# Editing a minibinder against a DnaB-like helicase domain

The target is a DnaB-like helicase N-terminal domain-containing protein from Actinomycetes. Its binding site is mostly helical, with adjoining loops, and the binder is an 81-residue helical miniprotein. All structures and outcomes here are computed predictions, not laboratory measurements.

Target sequence: MNEVAFDRVPPQDLEAERSVLGGMMINKDAIADVLEVLQGEDFYRPAHTSIYAVILDLFSRGEPADAVTVSAELQRRGELDRIGGRTYIFDLVNGVPTAANTGYYAHIVREQAQLRSLIEVGTRITQLGYTTDGADVAELLNTAQSEVFQMTESRTKNGAHPPTCRSP

Starting binder: MRRTLEELERDPRFRRLFEARKAYLLENYGYDDDRIAVSYAKYLSALFAIIDDDDLDVDAAFDLLERADAAGHARFRALDR

Predicted structure:
């Protein structure tokens, strides 16, 4: 079992993530605001991604997405215990005094996800500089440019990942 | 081992909370009687699960549910002390 190491703390703001999810469960108008800003993979904590997916599923069906309905759906999916139980879901809602700031916190979550993506891309670009097994320098530079381009292209809420075949 | 669903259902706080939630569901989602009946059962089950989960007393469970139910927050204060 790996301990949480200090040099392994990627950019994240879990309180902002909690505020986004809590706000979405308080007011359905906040759900639409969040959808314009971030995607499920923008959440750092996997449990938050699962909660977000349930909120969106209920919303898309025209059903309320509140602490009661979200926890019931997570239980139906067999995910509730892993997330932290009904108490965790209810605490998300109780920790948010108003849904008015949900969009603000959604931008924070998105920015942290972009910083994580930047770190990941930067790591891959660094590895390109050490990979000289006959690759043309111009091709390595084109690959680096493509990595950055794909990262910026994924900033739209519908473009979580670039197309799979951008390079030969 | 703890309270029964019937005992929780008879608590006056349950009726107040669900009436506020029912108003919210009607106003914002246009629920019919069948969907309200399903919502009633889910609400009662959620309260029961909160109490059963980890020694949460009944008063704390009702407080947690009231605060979490965005539809009823302001309405509950207007209807009851």
């Amino acid at each position: 079992m790996n301990e949480v190491a200090f040099d392994r703390v990627p950019p994240q703001d879990l309180e902002a993530e909690r505020s986004v999810l809590g706000g979405m469960m308080i007011n359905k108008d906040a759900i639409a605001d969040v959808l314009e800003v971030l995607q499920g993979e923008d959440f750092y904590r996997p449990a938050h991604t699962s909660i977000y997916a349930v909120i969106l599923d209920l919303f898309s069906r025209g059903e309320p997405a509140d602490a009661v309905t979200v926890s019931a759906e997570l239980q139906r999916r067999g995910e509730l215990d892993r997330i932290g139980g009904r108490t965790y879901i209810f605490d998300l809602v109780n920790g948010v005094p108003t849904a008015a700031n949900t969009g603000y916190y959604a931008h924070i979550v998105r920015e942290q996800a972009q910083l994580r993506s930047l770190i990941e891309v930067g790591t891959r670009i660094t590895q390109l500089g050490y990979t000289t097994d006959g690759a043309d320098v111009a091709e390595l530079l084109n690959t680096a440019q493509s990595e950055v381009f794909q990262m910026t292209e994924s900033r739209t809420k519908n473009g979580a990942h670039p197309p799979t075949c951008r390079s030969p | 081992m703890r309270r029964t669903l019937e005992e929780l259902e008879r608590d006056p706080r349950f009726r107040r909370l669900f009436e506020a939630r029912k108003a919210y569901l009607l106003e914002n989602y246009g629920y019919d009687d069948d969907r309200i009946a399903v919502s009633y059962a889910k609400y009662l089950s959620a309260l029961f699960a909160i109490i059963d989960d980890d020694d949460l007393d009944v008063d704390a469970a009702f407080d947690l549910l009231e605060r979490a139910d965005a539809a009823g927050h302001a309405r509950f204060r207007a209807l009851d002390r």

Initially, binder helix 2 and the following loop meet target Lys28 and the Glu63–Asp66 stretch. Helix 3 reaches target Val68, Arg86 and Phe90, while helix 4 lies against Phe90, Val93 and Asn94. Each step edits the best design so far and is compared with it.

## Step 1: R21K/Y29E/A70G

Could R21K/Y29E/A70G give the binder a tighter hold on the target?

Prediction: No, a far looser hold, with no reliable placement. In helix 2, Arg21 forms a salt bridge with target Asp66, and Tyr29 rests against target Lys28, Glu63 and Pro64. Glutamate may repel Glu63, while glycine at noncontacting position 70 may destabilize helix 4.

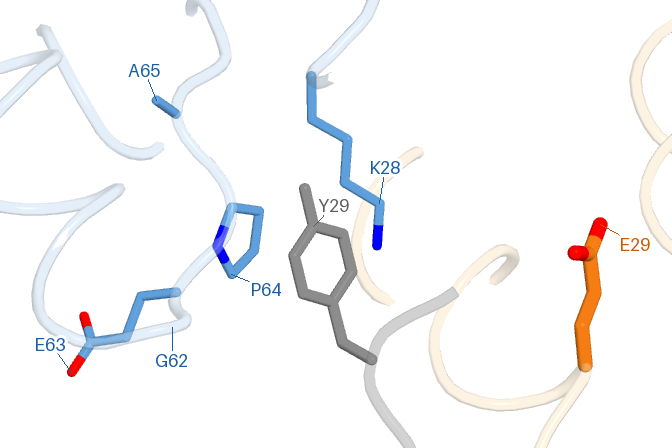
Y29E overlaid on the earlier pose near target Lys28, Glu63 and Pro64, with the old side chain gray, the new orange and the target blue. Throughout, dashed lines are the polar contacts of just the one model drawn; the text follows the consensus of the predictions, so the two can differ.

## Step 2: R21Y/L25I/Y29D

For binding, is R21Y/L25I/Y29D an upgrade or a downgrade?

Prediction: A large downgrade, leaving the docking uncertain. Binder Leu25 and Tyr29 both cover target Pro64, and Arg21's charge goes too. Aspartate may offer too little surface and an unwelcome charge, though no edit is isolated.

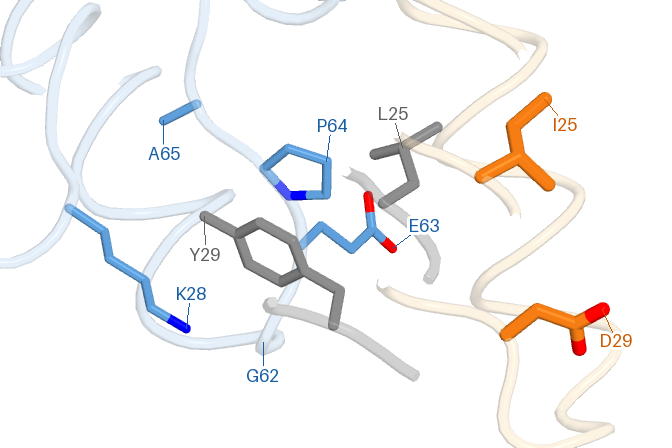
Y29D and L25I overlaid on the earlier pose near target Lys28, Glu63 and Pro64.

## Step 3: A46L/L64P/A68G

Does A46L/L64P/A68G gain or lose affinity?

Prediction: It loses heavily, and no dependable complex emerges. Binder Leu64 and Ala68 contact target Phe90, and proline and glycine probably disrupt their helix. Leucine may also crowd helix 3's position 46, where alanine grazes target Val68 and Arg86.

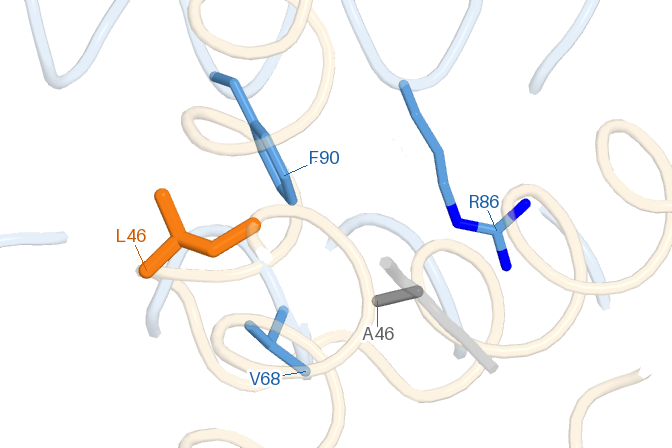
A46L overlaid on the earlier pose near target Val68, Arg86 and Phe90.

## Step 4: H73Y

Could H73Y tighten the hold?

Prediction: No, the hold stays similar. Neither ring at this binder loop position touches the target consistently. Binder Arg21 loses touch with target Val68, and binder Leu65 with target Phe90, at little apparent cost. The starting design stays.

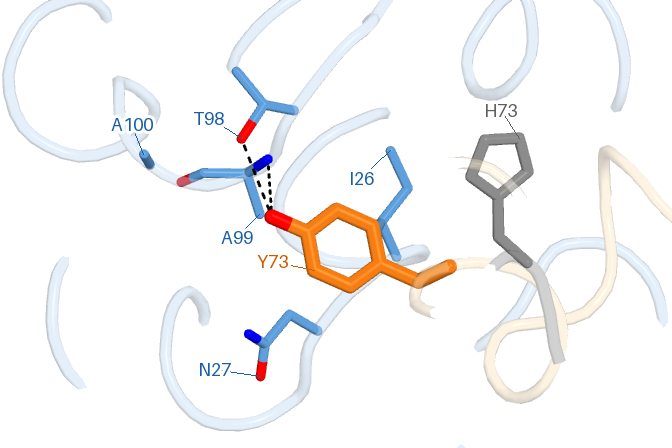
H73Y near target Ile26, Asn27 and Thr98, with the old binder overlaid on the new pose.

## Step 5: R35Y/A46E/L64A

Is R35Y/A46E/L64A an upgrade or a downgrade for binding?

Prediction: A large downgrade, without a settled binding position. Helix 3's Arg35 only brushes target Gly62 and Glu63. Alanine at 64 plausibly uncovers target Phe90, while glutamate at 46 brings charge near hydrophobic target Val68.

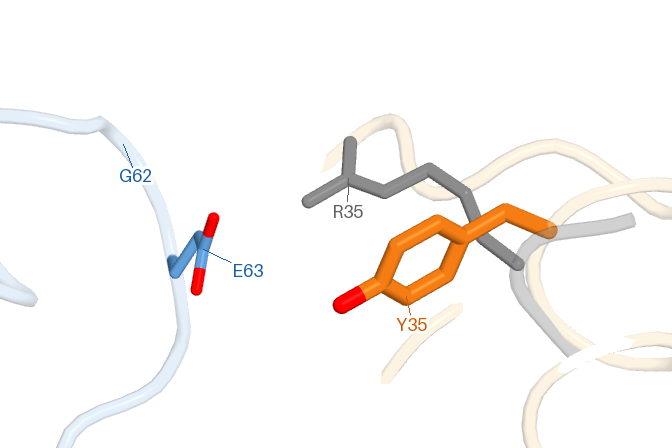
R35Y overlaid on the earlier pose near target Gly62 and Glu63.

## Step 6: I50Y

Does I50Y gain or lose affinity?

Prediction: It loses affinity, and its placement becomes doubtful. Ile50 in binder helix 3 sits against target Phe90. This lone edit suggests that a bulky, rigid ring fits poorly there.

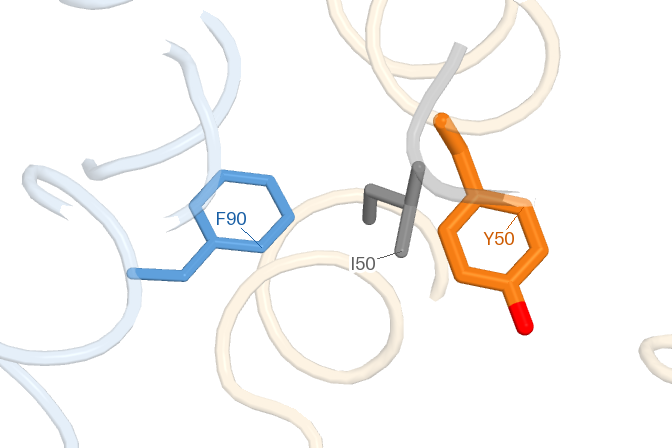
I50Y overlaid on the earlier pose beside target Phe90.

## Step 7: Y29L/Y43V

Could Y29L/Y43V tighten the hold?

Prediction: No, it is far looser, with no trustworthy docking. Binder Tyr29 covers target Pro64, and helix 3's Tyr43 covers target Val68. Smaller hydrophobic side chains may not replace those broad rings.

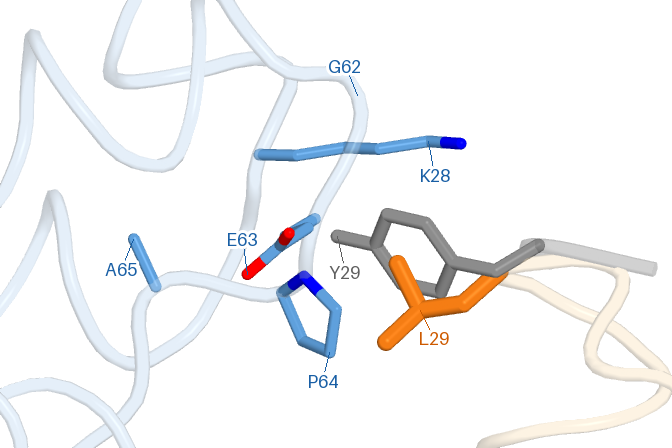
Y29L overlaid on the earlier pose near target Lys28, Glu63 and Pro64.

## Step 8: Y29M/I50V

For binding, is Y29M/I50V an upgrade or a downgrade?

Prediction: A downgrade, with the arrangement unresolved. Methionine lacks tyrosine's flat face for target Pro64, and valine has less reach toward target Phe90. Either could be responsible.

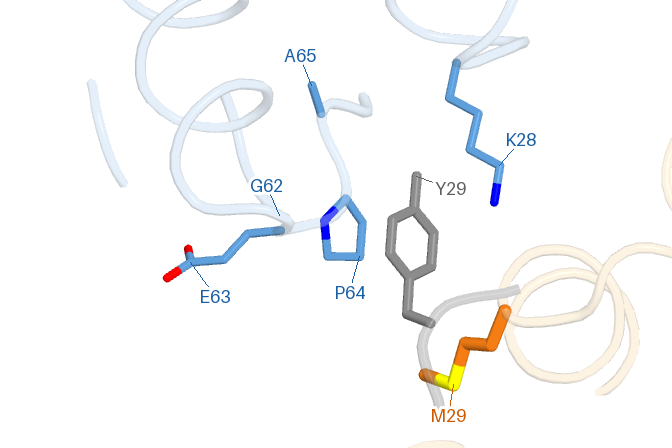
Y29M near target Lys28, Glu63 and Pro64.

## Step 9: I50M

Does I50M gain or lose affinity?

Prediction: It gains affinity. Methionine keeps the contact with target Phe90, and binder Asp54 gains a salt bridge with target Arg86, although binder Arg21 and Ala49 lose touch with target Val68 and Arg86, respectively. A flexible, unbranched chain may fit better than branched or aromatic ones. I50M is carried forward.

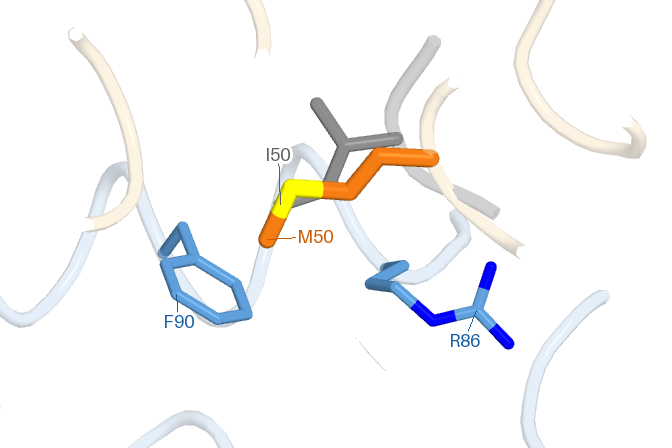
I50M beside target Arg86 and Phe90.

## Step 10: R21S/Y43R

Could R21S/Y43R tighten the hold?

Prediction: No, a looser hold. Binder Ser21 makes no lasting contact, while Arg43 takes over the salt bridge to target Asp66 and, like tyrosine, touches target Val68. Relocating the charge apparently does not make up for what is removed.

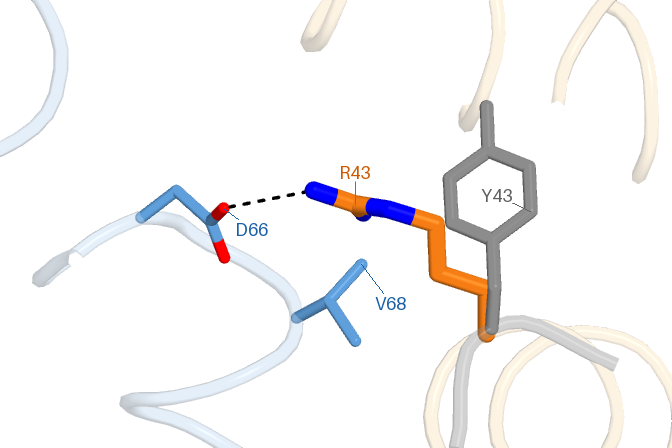
Y43R beside target Asp66 and Val68.

## Step 11: R21G/R75M

Is R21G/R75M an upgrade or a downgrade for binding?

Prediction: A large downgrade, leaving no credible placement. Glycine removes the bridge to target Asp66 and may weaken helix 2. Helix 5's Arg75 has no regular target contact, so contacts cannot explain its role.

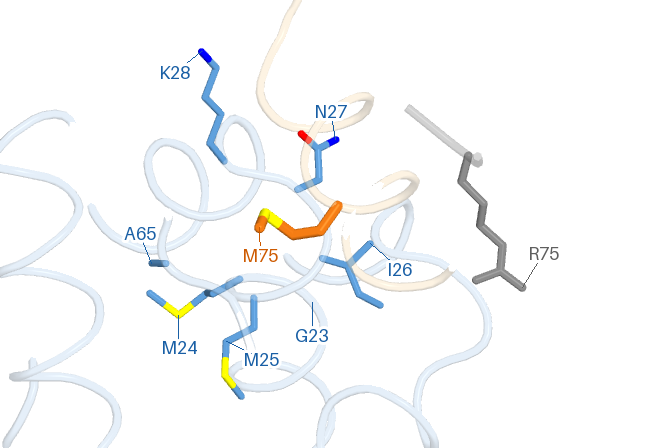
R75M overlaid on the earlier pose near target Met25, Ile26 and Asn27.

## Step 12: L64Q/G72I

Does L64Q/G72I gain or lose affinity?

Prediction: It gains affinity. In helix 4, Gln64 retains leucine's contact with target Phe90, while Ile72 rests against target Ile26, which glycine only skimmed. Added hydrophobic contact may help, but the edits are not separated. Both join the best design so far.

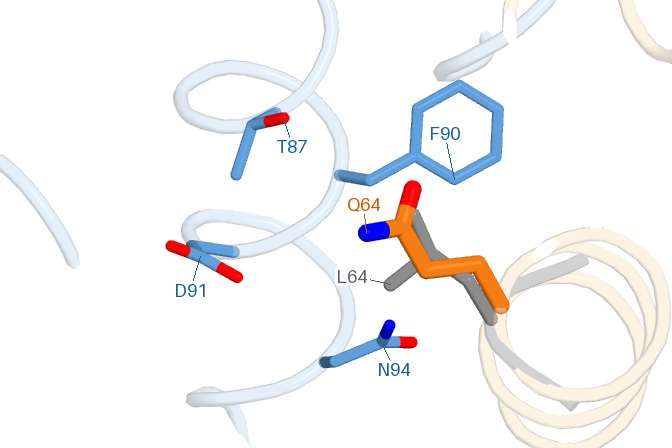
L64Q among target Thr87, Phe90, Asp91 and Asn94.

## Step 13: L65R/I72L

Could L65R/I72L tighten the hold?

Prediction: No, it is much looser, and the docking is unreliable. Arginine puts charge where binder Leu65 meets target Phe90, a likely mismatch. Leucine at 72 also reshapes the side chain facing target Ile26.

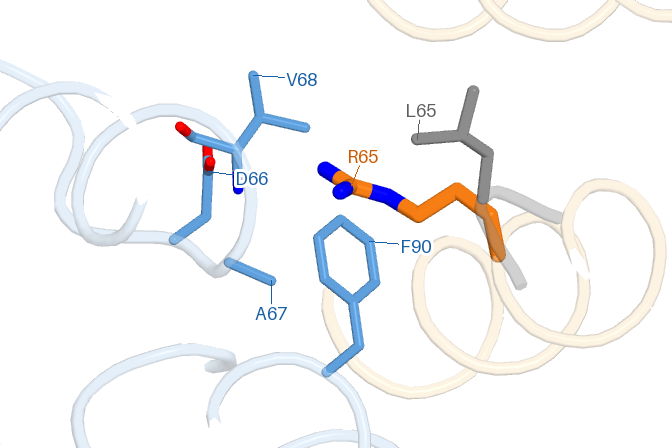
L65R overlaid on the earlier pose near target Asp66, Val68 and Phe90.

## Step 14: M50F/A68T/I72M

For binding, is M50F/A68T/I72M an upgrade or a downgrade?

Prediction: A large downgrade, with no convincing complex. Binder Ala68 lies against target Phe90 and makes a backbone hydrogen bond with target Asn94. Threonine there and phenylalanine at 50 may crowd Phe90, while methionine alters the side chain facing target Ile26.

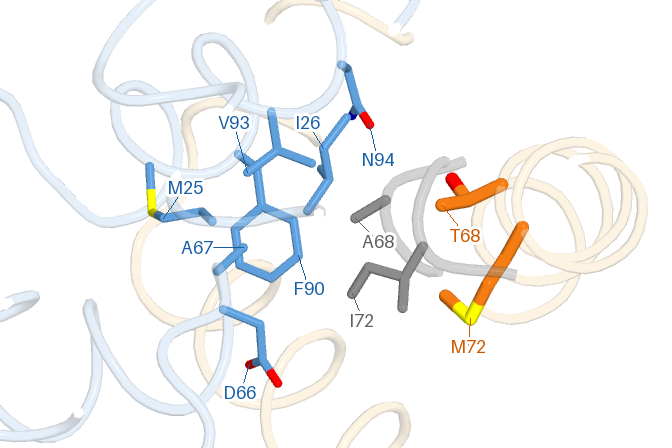
A68T and I72M overlaid on the earlier pose near target Ile26, Phe90 and Asn94.

## Step 15: R21Y/S45E/A71Q

Does R21Y/S45E/A71Q gain or lose affinity?

Prediction: It gains affinity. Tyr21 replaces the salt bridge to target Asp66 with a hydrogen bond and leans on Asp66 and Val68. Helix 4's Gln71 keeps alanine's contact with target Ile26, adds Val93, and hydrogen-bonds to the backbone of target Val93 and Val96. Glu45 in helix 3 just reaches target Arg86, which serine did not.

Binder Lys42, Ala46 and Ala49 gain contacts with target Ala72, Phe90 and Arg86, respectively, while binder Asp54 loses its salt bridge. Credit cannot be divided, but Tyr21's presence here suggests the other edits drove step 2's loss. All three are carried forward.

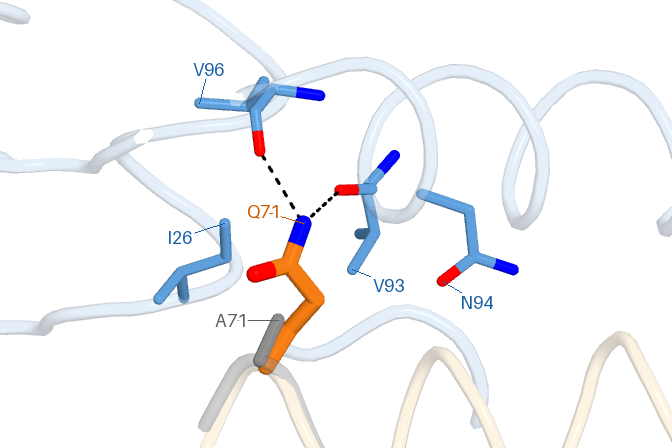
A71Q among target Ile26, Val93, Asn94 and Val96.

## Step 16: Q64E/Q71H

Could Q64E/Q71H tighten the hold?

Prediction: No, a far looser hold. Binder Gln64 by now hydrogen-bonds to target Asp91 and Asn94. Glutamate still touches target Phe90 but loses those bonds and probably repels Asp91. His71 keeps only target Ile26, forfeiting Val93 and the backbone bonds, and binder Met50 loses touch with target Arg86.

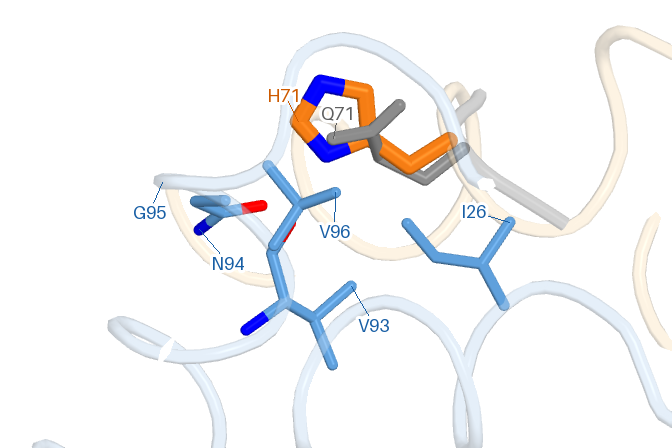
Q71H among target Ile26, Val93, Asn94 and Val96.

## What the target asks of a binder

The best design overall comes from step 15 and carries R21Y/S45E/I50M/L64Q/A71Q/G72I. It is predicted to bind far better than the start, with a confidently modelled interface.

Final binder: MRRTLEELERDPRFRRLFEAYKAYLLENYGYDDDRIAVSYAKYLEALFAMIDDDDLDVDAAFDQLERADAQIHARFRALDR

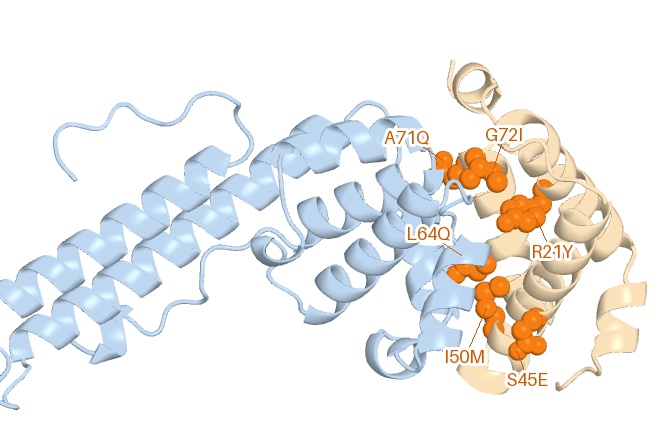
The final complex, with the target pale blue, the binder pale orange and side chains that differ from the start as orange spheres.

The predictions favor surrounding target Phe90 with flexible Met50, hydrophobic Leu65 and small alanines at binder positions 46 and 68. They favor tyrosines at 21, 29 and 43, with Leu25 and Tyr31, over the target's Pro64, Asp66 and Val68 patch. Neutral glutamines at 64 and 71 supply hydrogen bonds around target Asp91–Val96, and binder Asp54 bonds to target Thr87. Ile72 arrives with a predicted gain, although its contact with target Ile26 does not persist in the final model.

The predictions disfavor tyrosine at binder position 50. Less certainly, since these edits come in groups, they disfavor replacing Tyr29, placing acids near target Glu63 or Asp91, adding charge or bulk against Phe90, and introducing proline or glycine into the contacting helices.